Engineer: The target is pyrroloquinoline quinone biosynthesis protein D from Hyphomicrobiales.

Target sequence: METSAKPRLPRGVKLRHDDVRQRWTLLAPERIFEVDGTAAAVLQLCDGERDLGRIVAELAARYNAPPAMIEKDVVAMLGDLEAKRVLDL

Starting nanobody, numbered sequentially: DVQLVESGGGLVNPGGSLRLSCAASGRTFSTYTMGWFRQAPGKEREFVVAISWSGSIQDAVSLEGRFTISRDNAKNTVYLQINSLRPEDTAVYYCASVFFRPRVGSYTEDDFDYWGQGTLVTVSS

The two are predicted to dock like this:
């Protein structure tokens, strides 16, 4: 994945939080994915305006860690979701 | 590094309840995802429940409603409340943690980097 990519959720795909059950789901046409709180944090930054570098930098600040500690896992998740057609790069 | 120590296991009657604790030491507990797994005799270790640093919860679909996780960041401790215990809940229960592992779908043991030694829960039959 290029660092210049600007990930976004495609039309019809949305991230939802159930405040009562404290759970996140990614809703797509005829598909539902349970996501953890860390994946939700990544997806909340996938707005089509932030590139990968910015996403990683903001997450690194939030998790109080160097960007290198999280970048591989961010890239892996975004690539998996792109392959499933629930994320545009 | 993170070190995890479980406690609270023991022998319980069916229908009873038990609260397990996992004390974490080391840096940055409050930013880690914490989880519980279990391993029954002769079976693979299976995911039970996890809680992210923000308090978001994921649990195994087959166990929904009987297993409740919580965390106390001031005490660096995560808890597992087990209700309506059944003989099939007999297992060694493991606390696990990982710093940053965004997950879509169910957790597996490969998603976690740090593990406790486990605490045995036996439900009489």
């Amino acid at each position: 994945m290029e660092t210049s990519a600007k990930p976004r959720l495609p039309r019809g795909v949305k991230l939802r939080h159930d405040d009562v059950r404290q759970r996140w789901t990614l809703l797509a046409p005829e598909r539902i994915f349970e996501v953890d709180g860390t994946a939700a944090a990544v997806l909340q930054l996938c707005d089509g305006e932030r590139d990968l570098g910015r996403i990683v930098a903001e997450l690194a600040a939030r998790y109080n860690a160097p960007p290198a500690m999280i970048e591989k896992d961010v890239v892996a998740m975004l690539g998996d979701l792109e392959a499933k057609r629930v994320l545009d790069l | 590094d993170v070190q995890l120590v479980e406690s609270g296991g023991g022998l319980v009657n069916p229908g009873g309840s038990l609260r397990l604790s996992c004390a974490a030491s080391g840096r940055t507990f409050s930013t880690y995802t914490m989880g519980w797994f279990r391993q029954a005799p002769g079976k693979e270790r299976e995911f039970v429940v996890a809680i992210s640093w923000s308090g978001s919860i994921q649990d195994a679909v087959s166990l929904e409603g009987r297993f409740t996780i919580s965390r106390d960041n001031a005490k660096n401790t995560v808890y597992l409340q087990i209700n309506s215990l059944r003989p099939e809940d007999t297992a060694v229960y493991y606390c696990a943690s990982v710093f940053f592992r965004p997950r879509v779908g169910s957790y597996t043991e490969d998603d976690f980097d740090y593990w406790g030694q486990g605490t045995l829960v036996t439900v009489s039959s």

Analyst: All structures and changes in binding here are computed, not measured.

Engineer: The first step is Phe100Val, in the binder's CDR3. What happens?

Analyst: Phe100 nestles among Thr38, Tyr63, Ile70, Asp73 and Val74 on the target's helices. With valine, the design is far less likely to bind, by the model. No reliable binding arrangement emerges, probably because valine is too short to fill the ring's space.

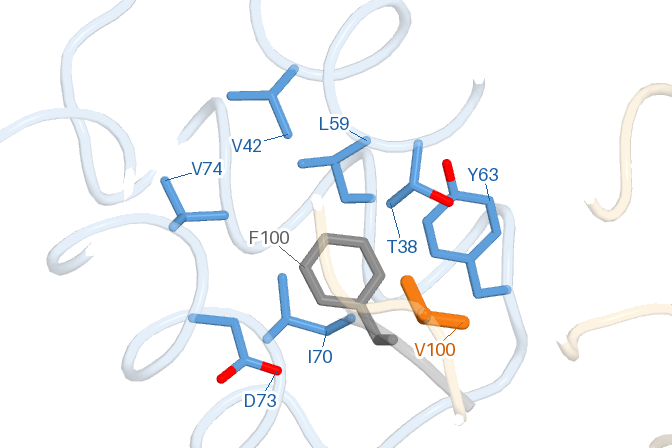
Phe100Val near target Thr38, Tyr63, Ile70 and Val74, with the old side chain gray, the new one orange and target residues blue. Dashes in these pictures mark polar contacts in a single prediction; some don't hold up in repeat predictions, and the text doesn't count them.

Engineer: What about Gln58Asn, in CDR2?

Analyst: Gln58 rests against Asp36 in a target loop. The substitution is predicted to boost binding, and this design becomes the parent. Asparagine keeps that contact and adds a hydrogen bond to the backbone of target Val35. The shorter side chain seems to place its amide better.

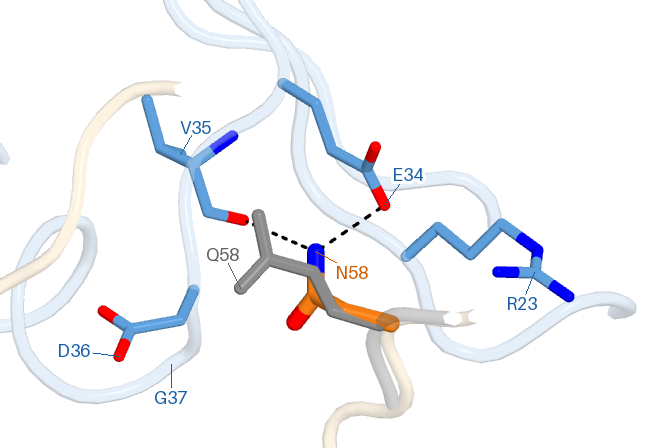
Gln58Asn beside target Val35 and Asp36.

Engineer: And Ser52Phe, also in CDR2?

Analyst: Ser52 sits against target Gly37. Predicted affinity decreases sharply. The ring touches target Asp36 and Gly37, but binder Asn58 and Arg103 stop packing on Asp36, and binder Ser56 loses its hydrogen bond to the backbone of target Gln22. The extra bulk likely displaces its neighbours.

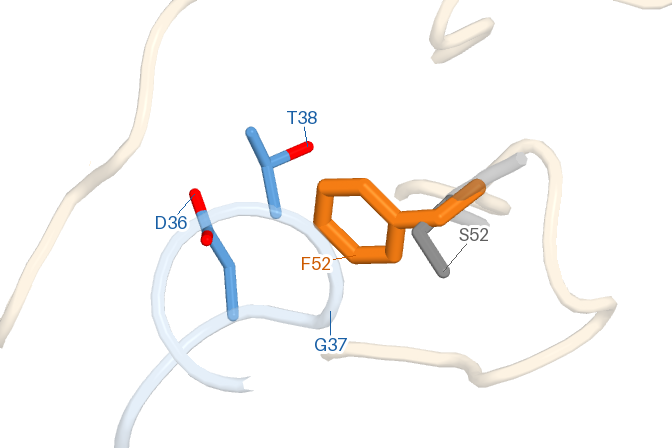
Ser52Phe with target Asp36, Gly37 and Thr38.

Engineer: How does Thr33Asp in CDR1 fare together with Gly105Leu in CDR3?

Analyst: Binder Thr33 grazes target Thr38, and Gly105 forms a backbone hydrogen bond with Glu34 on a target strand. The pair is predicted to bind much worse. Leucine keeps that bond and contacts target Phe33, while aspartate hydrogen-bonds to Thr38 but lies near the target's negative Asp36. Repulsion may outweigh the gains, though neither substitution is tested alone.

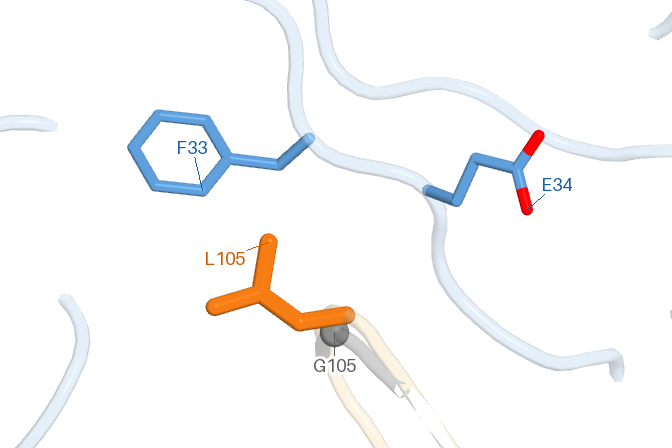
Gly105Leu next to target Phe33 and Glu34.

Engineer: What does Phe99Trp do in CDR3?

Analyst: Phe99 lies across target Tyr63, Ala65 and Met69. Tryptophan is predicted to diminish binding greatly. It touches the same residues, while binder Arg103 stops packing against target Asp36. The larger ring might shift the loop, but the contacts hardly explain so large a drop.

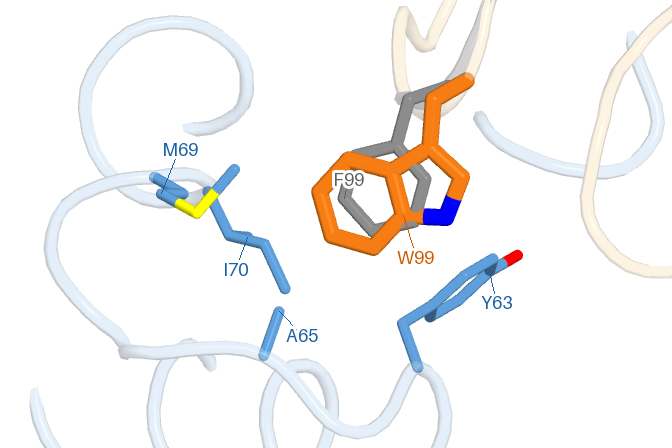
Phe99Trp with target Tyr63, Ala65 and Met69.

Engineer: Suppose Arg101Asn and Pro102Trp come together.

Analyst: Arg101 forms a salt bridge with target Asp73, and Pro102 tucks against target Thr38, Ala39, Val42, Asp73 and Met77. By the model, this variant is much less likely to bind. Its placement is uncertain. Losing the charge or crowding proline's niche could each be responsible.

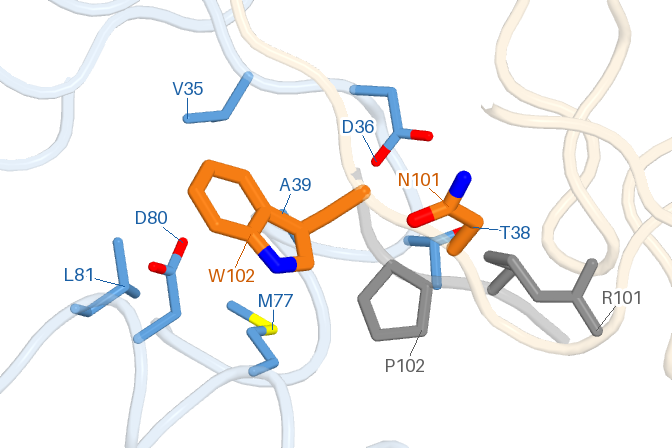
Arg101Asn and Pro102Trp near target Thr38, Ala39 and Met77.

Engineer: What about Phe100Tyr?

Analyst: This adds a hydroxyl to the ring that sits among target Tyr63, Ile70 and Val74. Predicted affinity decreases steeply, and the model finds no convincing fit. Being aromatic is apparently not enough: this largely nonpolar site may offer the hydroxyl neither room nor a partner.

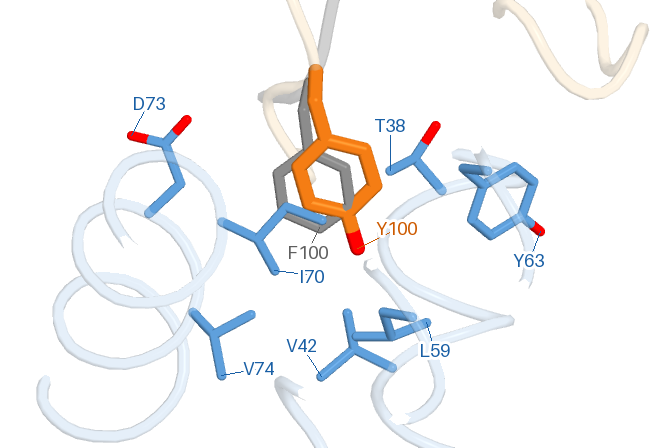
Phe100Tyr among target Tyr63, Ile70 and Val74.

Engineer: And Ser52Asp with Pro102Gly?

Analyst: Ser52 touches target Gly37, and Pro102 fills the niche by target Ala39, Val42 and Met77. Together the substitutions are predicted to diminish binding severely. Aspartate hydrogen-bonds to Gly37's backbone but brings like charge near target Asp36. Glycine only skims the niche and gives up proline's rigidity. Either could hurt, and their effects cannot be separated.

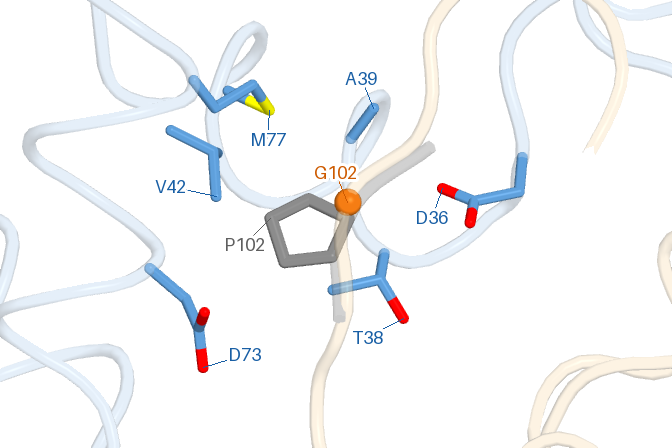
Pro102Gly with target Ala39, Val42 and Met77.

Engineer: How does Arg103Lys fare, in CDR3?

Analyst: Arg103 packs against target Asp36 and hydrogen-bonds to it through its own backbone. Predicted affinity increases, so lysine joins Asn58 in the parent. It keeps those contacts and the positive charge, while binder Arg101 loses its salt bridge to target Asp73. The contacts do not explain the gain, but that bridge appears dispensable.

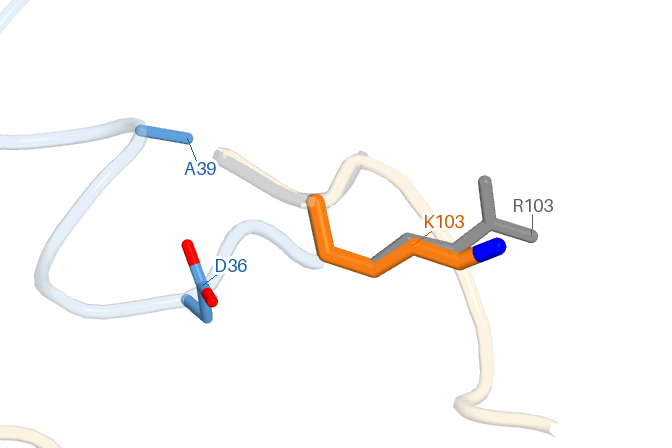
Arg103Lys beside target Asp36 and Ala39.

Engineer: What comes of Gly55Arg, in CDR2?

Analyst: Gly55 only brushes target Gln22. Predicted binding is essentially unchanged, and the parent keeps glycine. Arginine also makes only glancing contact, so its long side chain probably stays in solvent.

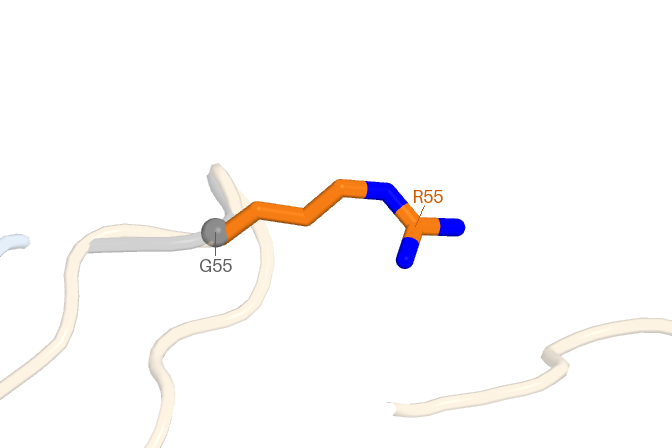
Gly55Arg, with no target residue close enough to be drawn.

Engineer: What about Pro102Trp alone?

Analyst: Proline's compact ring fits against target Thr38, Ala39, Val42 and Met77. The variant is predicted to bind far worse, with no dependable placement on the target. Tryptophan is likely too large here, which could account for the earlier paired result without any contribution from Arg101Asn.

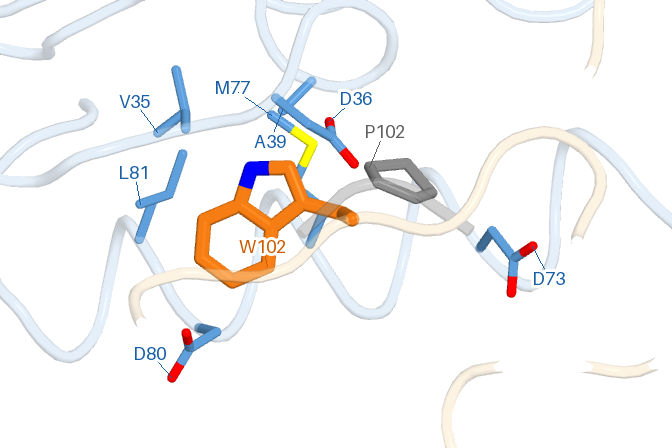
Pro102Trp near target Ala39, Asp73 and Met77.

Engineer: And Thr33Ile combined with Phe100Leu?

Analyst: Binder Thr33 lies at the fringe of target Thr38, while Phe100 reaches target Tyr63, Ile70 and Val74. The model makes this pair far less likely to bind, and cannot position it with confidence. The other Phe100 variants make the missing ring a suspect, but isoleucine may contribute.

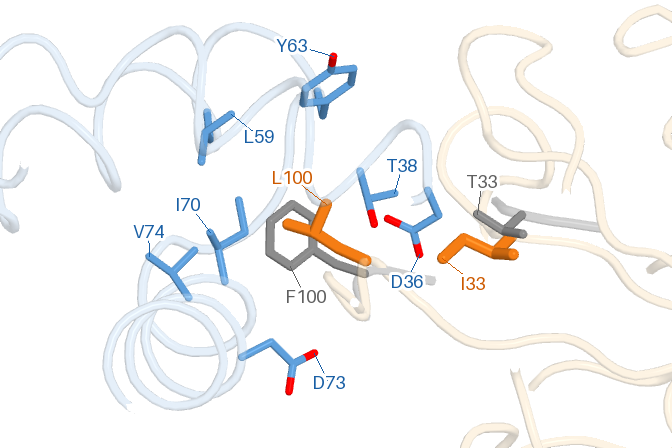
Thr33Ile and Phe100Leu with target Thr38, Tyr63 and Ile70.

Engineer: What happens with Pro102Arg and Lys103Phe?

Analyst: Pro102 occupies its niche on the target's helices, and Lys103 holds target Asp36. Predicted affinity decreases drastically, and no trustworthy complex results. Plausibly, a long charged side chain misfits the niche, or phenylalanine makes a poor neighbour for Asp36. This step cannot distinguish the two.

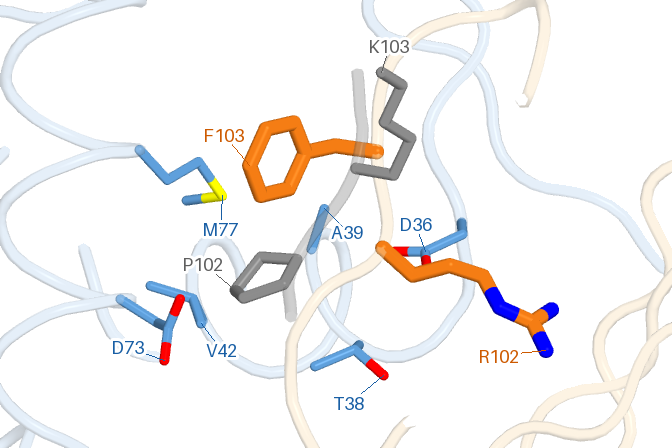
Pro102Arg and Lys103Phe laid onto the parent's pose, near target Asp36, Ala39 and Met77.

Engineer: How about Thr33Val with Gly105Thr?

Analyst: Binder Thr33 lightly touches target Thr38, and Gly105 pairs its backbone with target Glu34. This combination is predicted to bind much worse. Valine makes little contact, the bond to Glu34 disappears, and binder Asn58 and Lys103 stop packing on target Asp36. Gains elsewhere, including the Arg101 salt bridge, do not compensate. Branched threonine may distort the backbone pairing, though valine's role is unresolved.

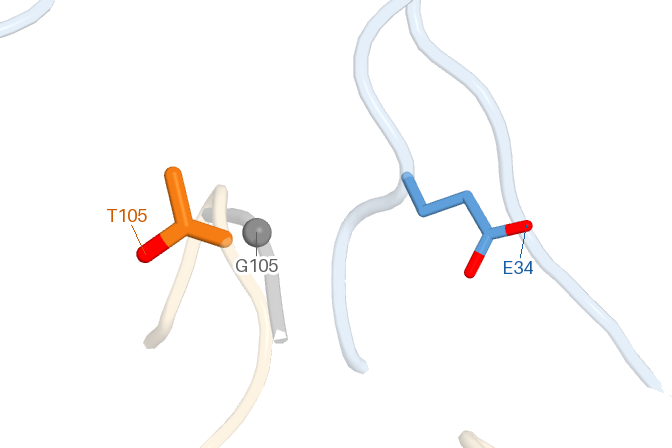
Gly105Thr beside target Glu34.

Engineer: What does Phe100Ile do?

Analyst: Phe100 spans the site from target Thr38 to Val74. Isoleucine is predicted to diminish binding substantially. It keeps target Tyr63 and Ile70 but loses Thr38, Asp73 and Val74, and binder Ser52 stops packing on target Gly37. The site seems to need phenylalanine's flat shape and reach as well as its nonpolar character.

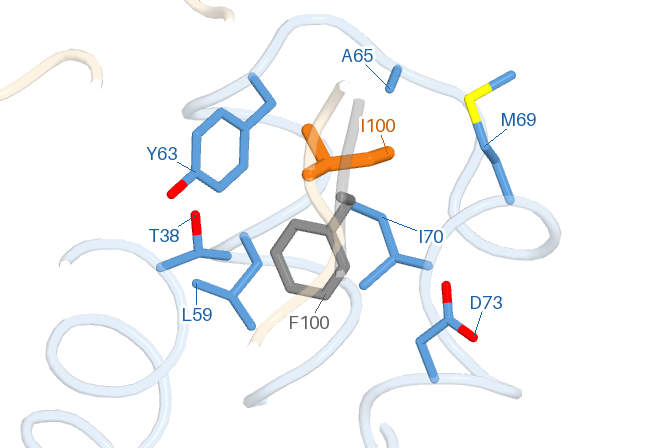
Phe100Ile with target Thr38, Tyr63, Ile70 and Asp73.

Engineer: And Phe99Val?

Analyst: Phe99 covers target Tyr63, Ala65 and Met69. Predicted affinity holds about level, and the parent stays as it is. Valine retains only Met69, but binder Phe100 gains target Val42 and Leu59, and Arg101 regains its salt bridge. These may offset the loss. Position 99 appears to tolerate shrinking better than growing.

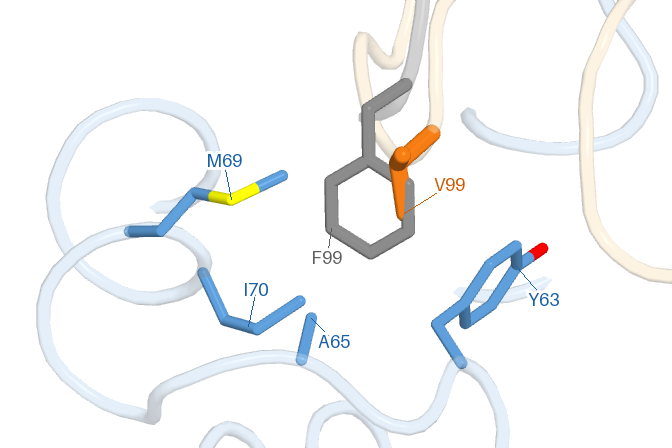
Phe99Val near target Tyr63, Ala65 and Met69.

Engineer: What about Ser54Asp with Gly55Arg, in CDR2?

Analyst: Ser54 makes faint contact with target Gly37, as Gly55 does with target Gln22. The pair is predicted to bind better, and both enter the parent. Asp54 accepts a hydrogen bond from target Trp24, while Arg55 stays peripheral. Binder Ser52 and Trp53 gain hydrogen bonds to Gly37's backbone, and Trp53 trades packing on target Tyr63 for Ala41. Since Gly55Arg alone is neutral, aspartate probably drives the gain, although the two may cooperate.

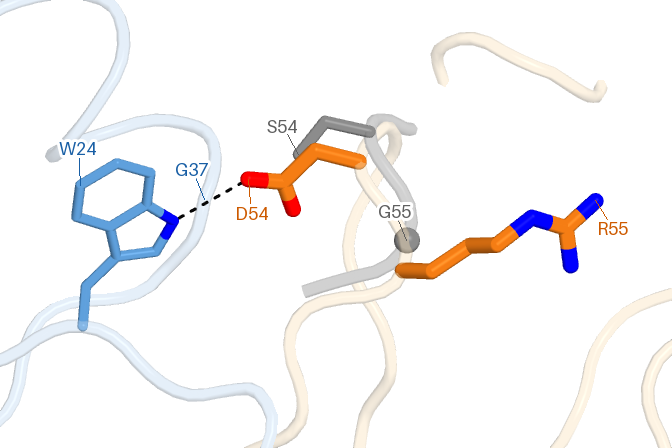
Ser54Asp and Gly55Arg with target Trp24 and Gly37.

Engineer: Which design comes out best overall?

Analyst: The one carrying Ser54Asp, Gly55Arg, Gln58Asn and Arg103Lys. It is predicted to bind far better than the starting nanobody, and its interface is modelled with confidence.

Final sequence: DVQLVESGGGLVNPGGSLRLSCAASGRTFSTYTMGWFRQAPGKEREFVVAISWDRSINDAVSLEGRFTISRDNAKNTVYLQINSLRPEDTAVYYCASVFFRPKVGSYTEDDFDYWGQGTLVTVSS

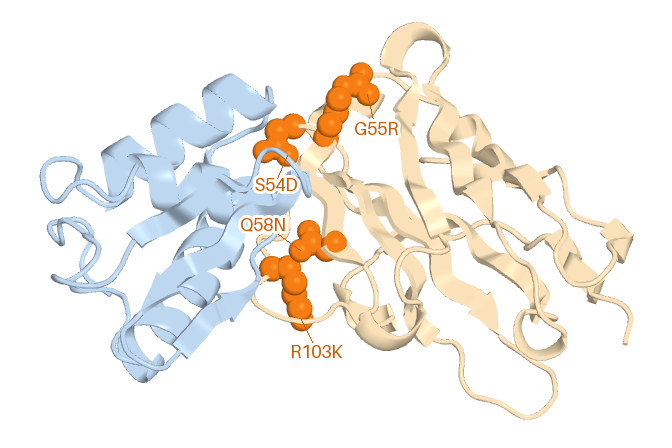
The final complex, with the target pale blue, the binder pale orange and side chains that differ from the start as orange spheres.

Engineer: So what does this target want from a binder?

Analyst: The predictions favor a closely fitted nonpolar CDR3 against the target's helices: phenylalanine at binder position 100 and proline at 102, with Val104 against target Phe33, Val35, Met77 and Leu81. Position 99 accepts phenylalanine or valine.

Around target residues 34 to 37, they favor hydrogen bonding, through the backbones of binder Gly105 and Lys103, the short amide of Asn58, a small Ser52, and Trp53 and Tyr107. Binder Asp54 reaches target Trp24, while Ile57 and Asp59 hold target Gln22 and Arg23. Positions 57, 59, 104 and 107, like 53, are never varied, so their preferences remain open.

The predictions argue against replacing Phe100 or Pro102 and against large rings at 52 or 99. More tentatively, since the evidence comes from paired substitutions, they discourage changing Thr33 or Gly105 and placing negative charge near the target's Asp36.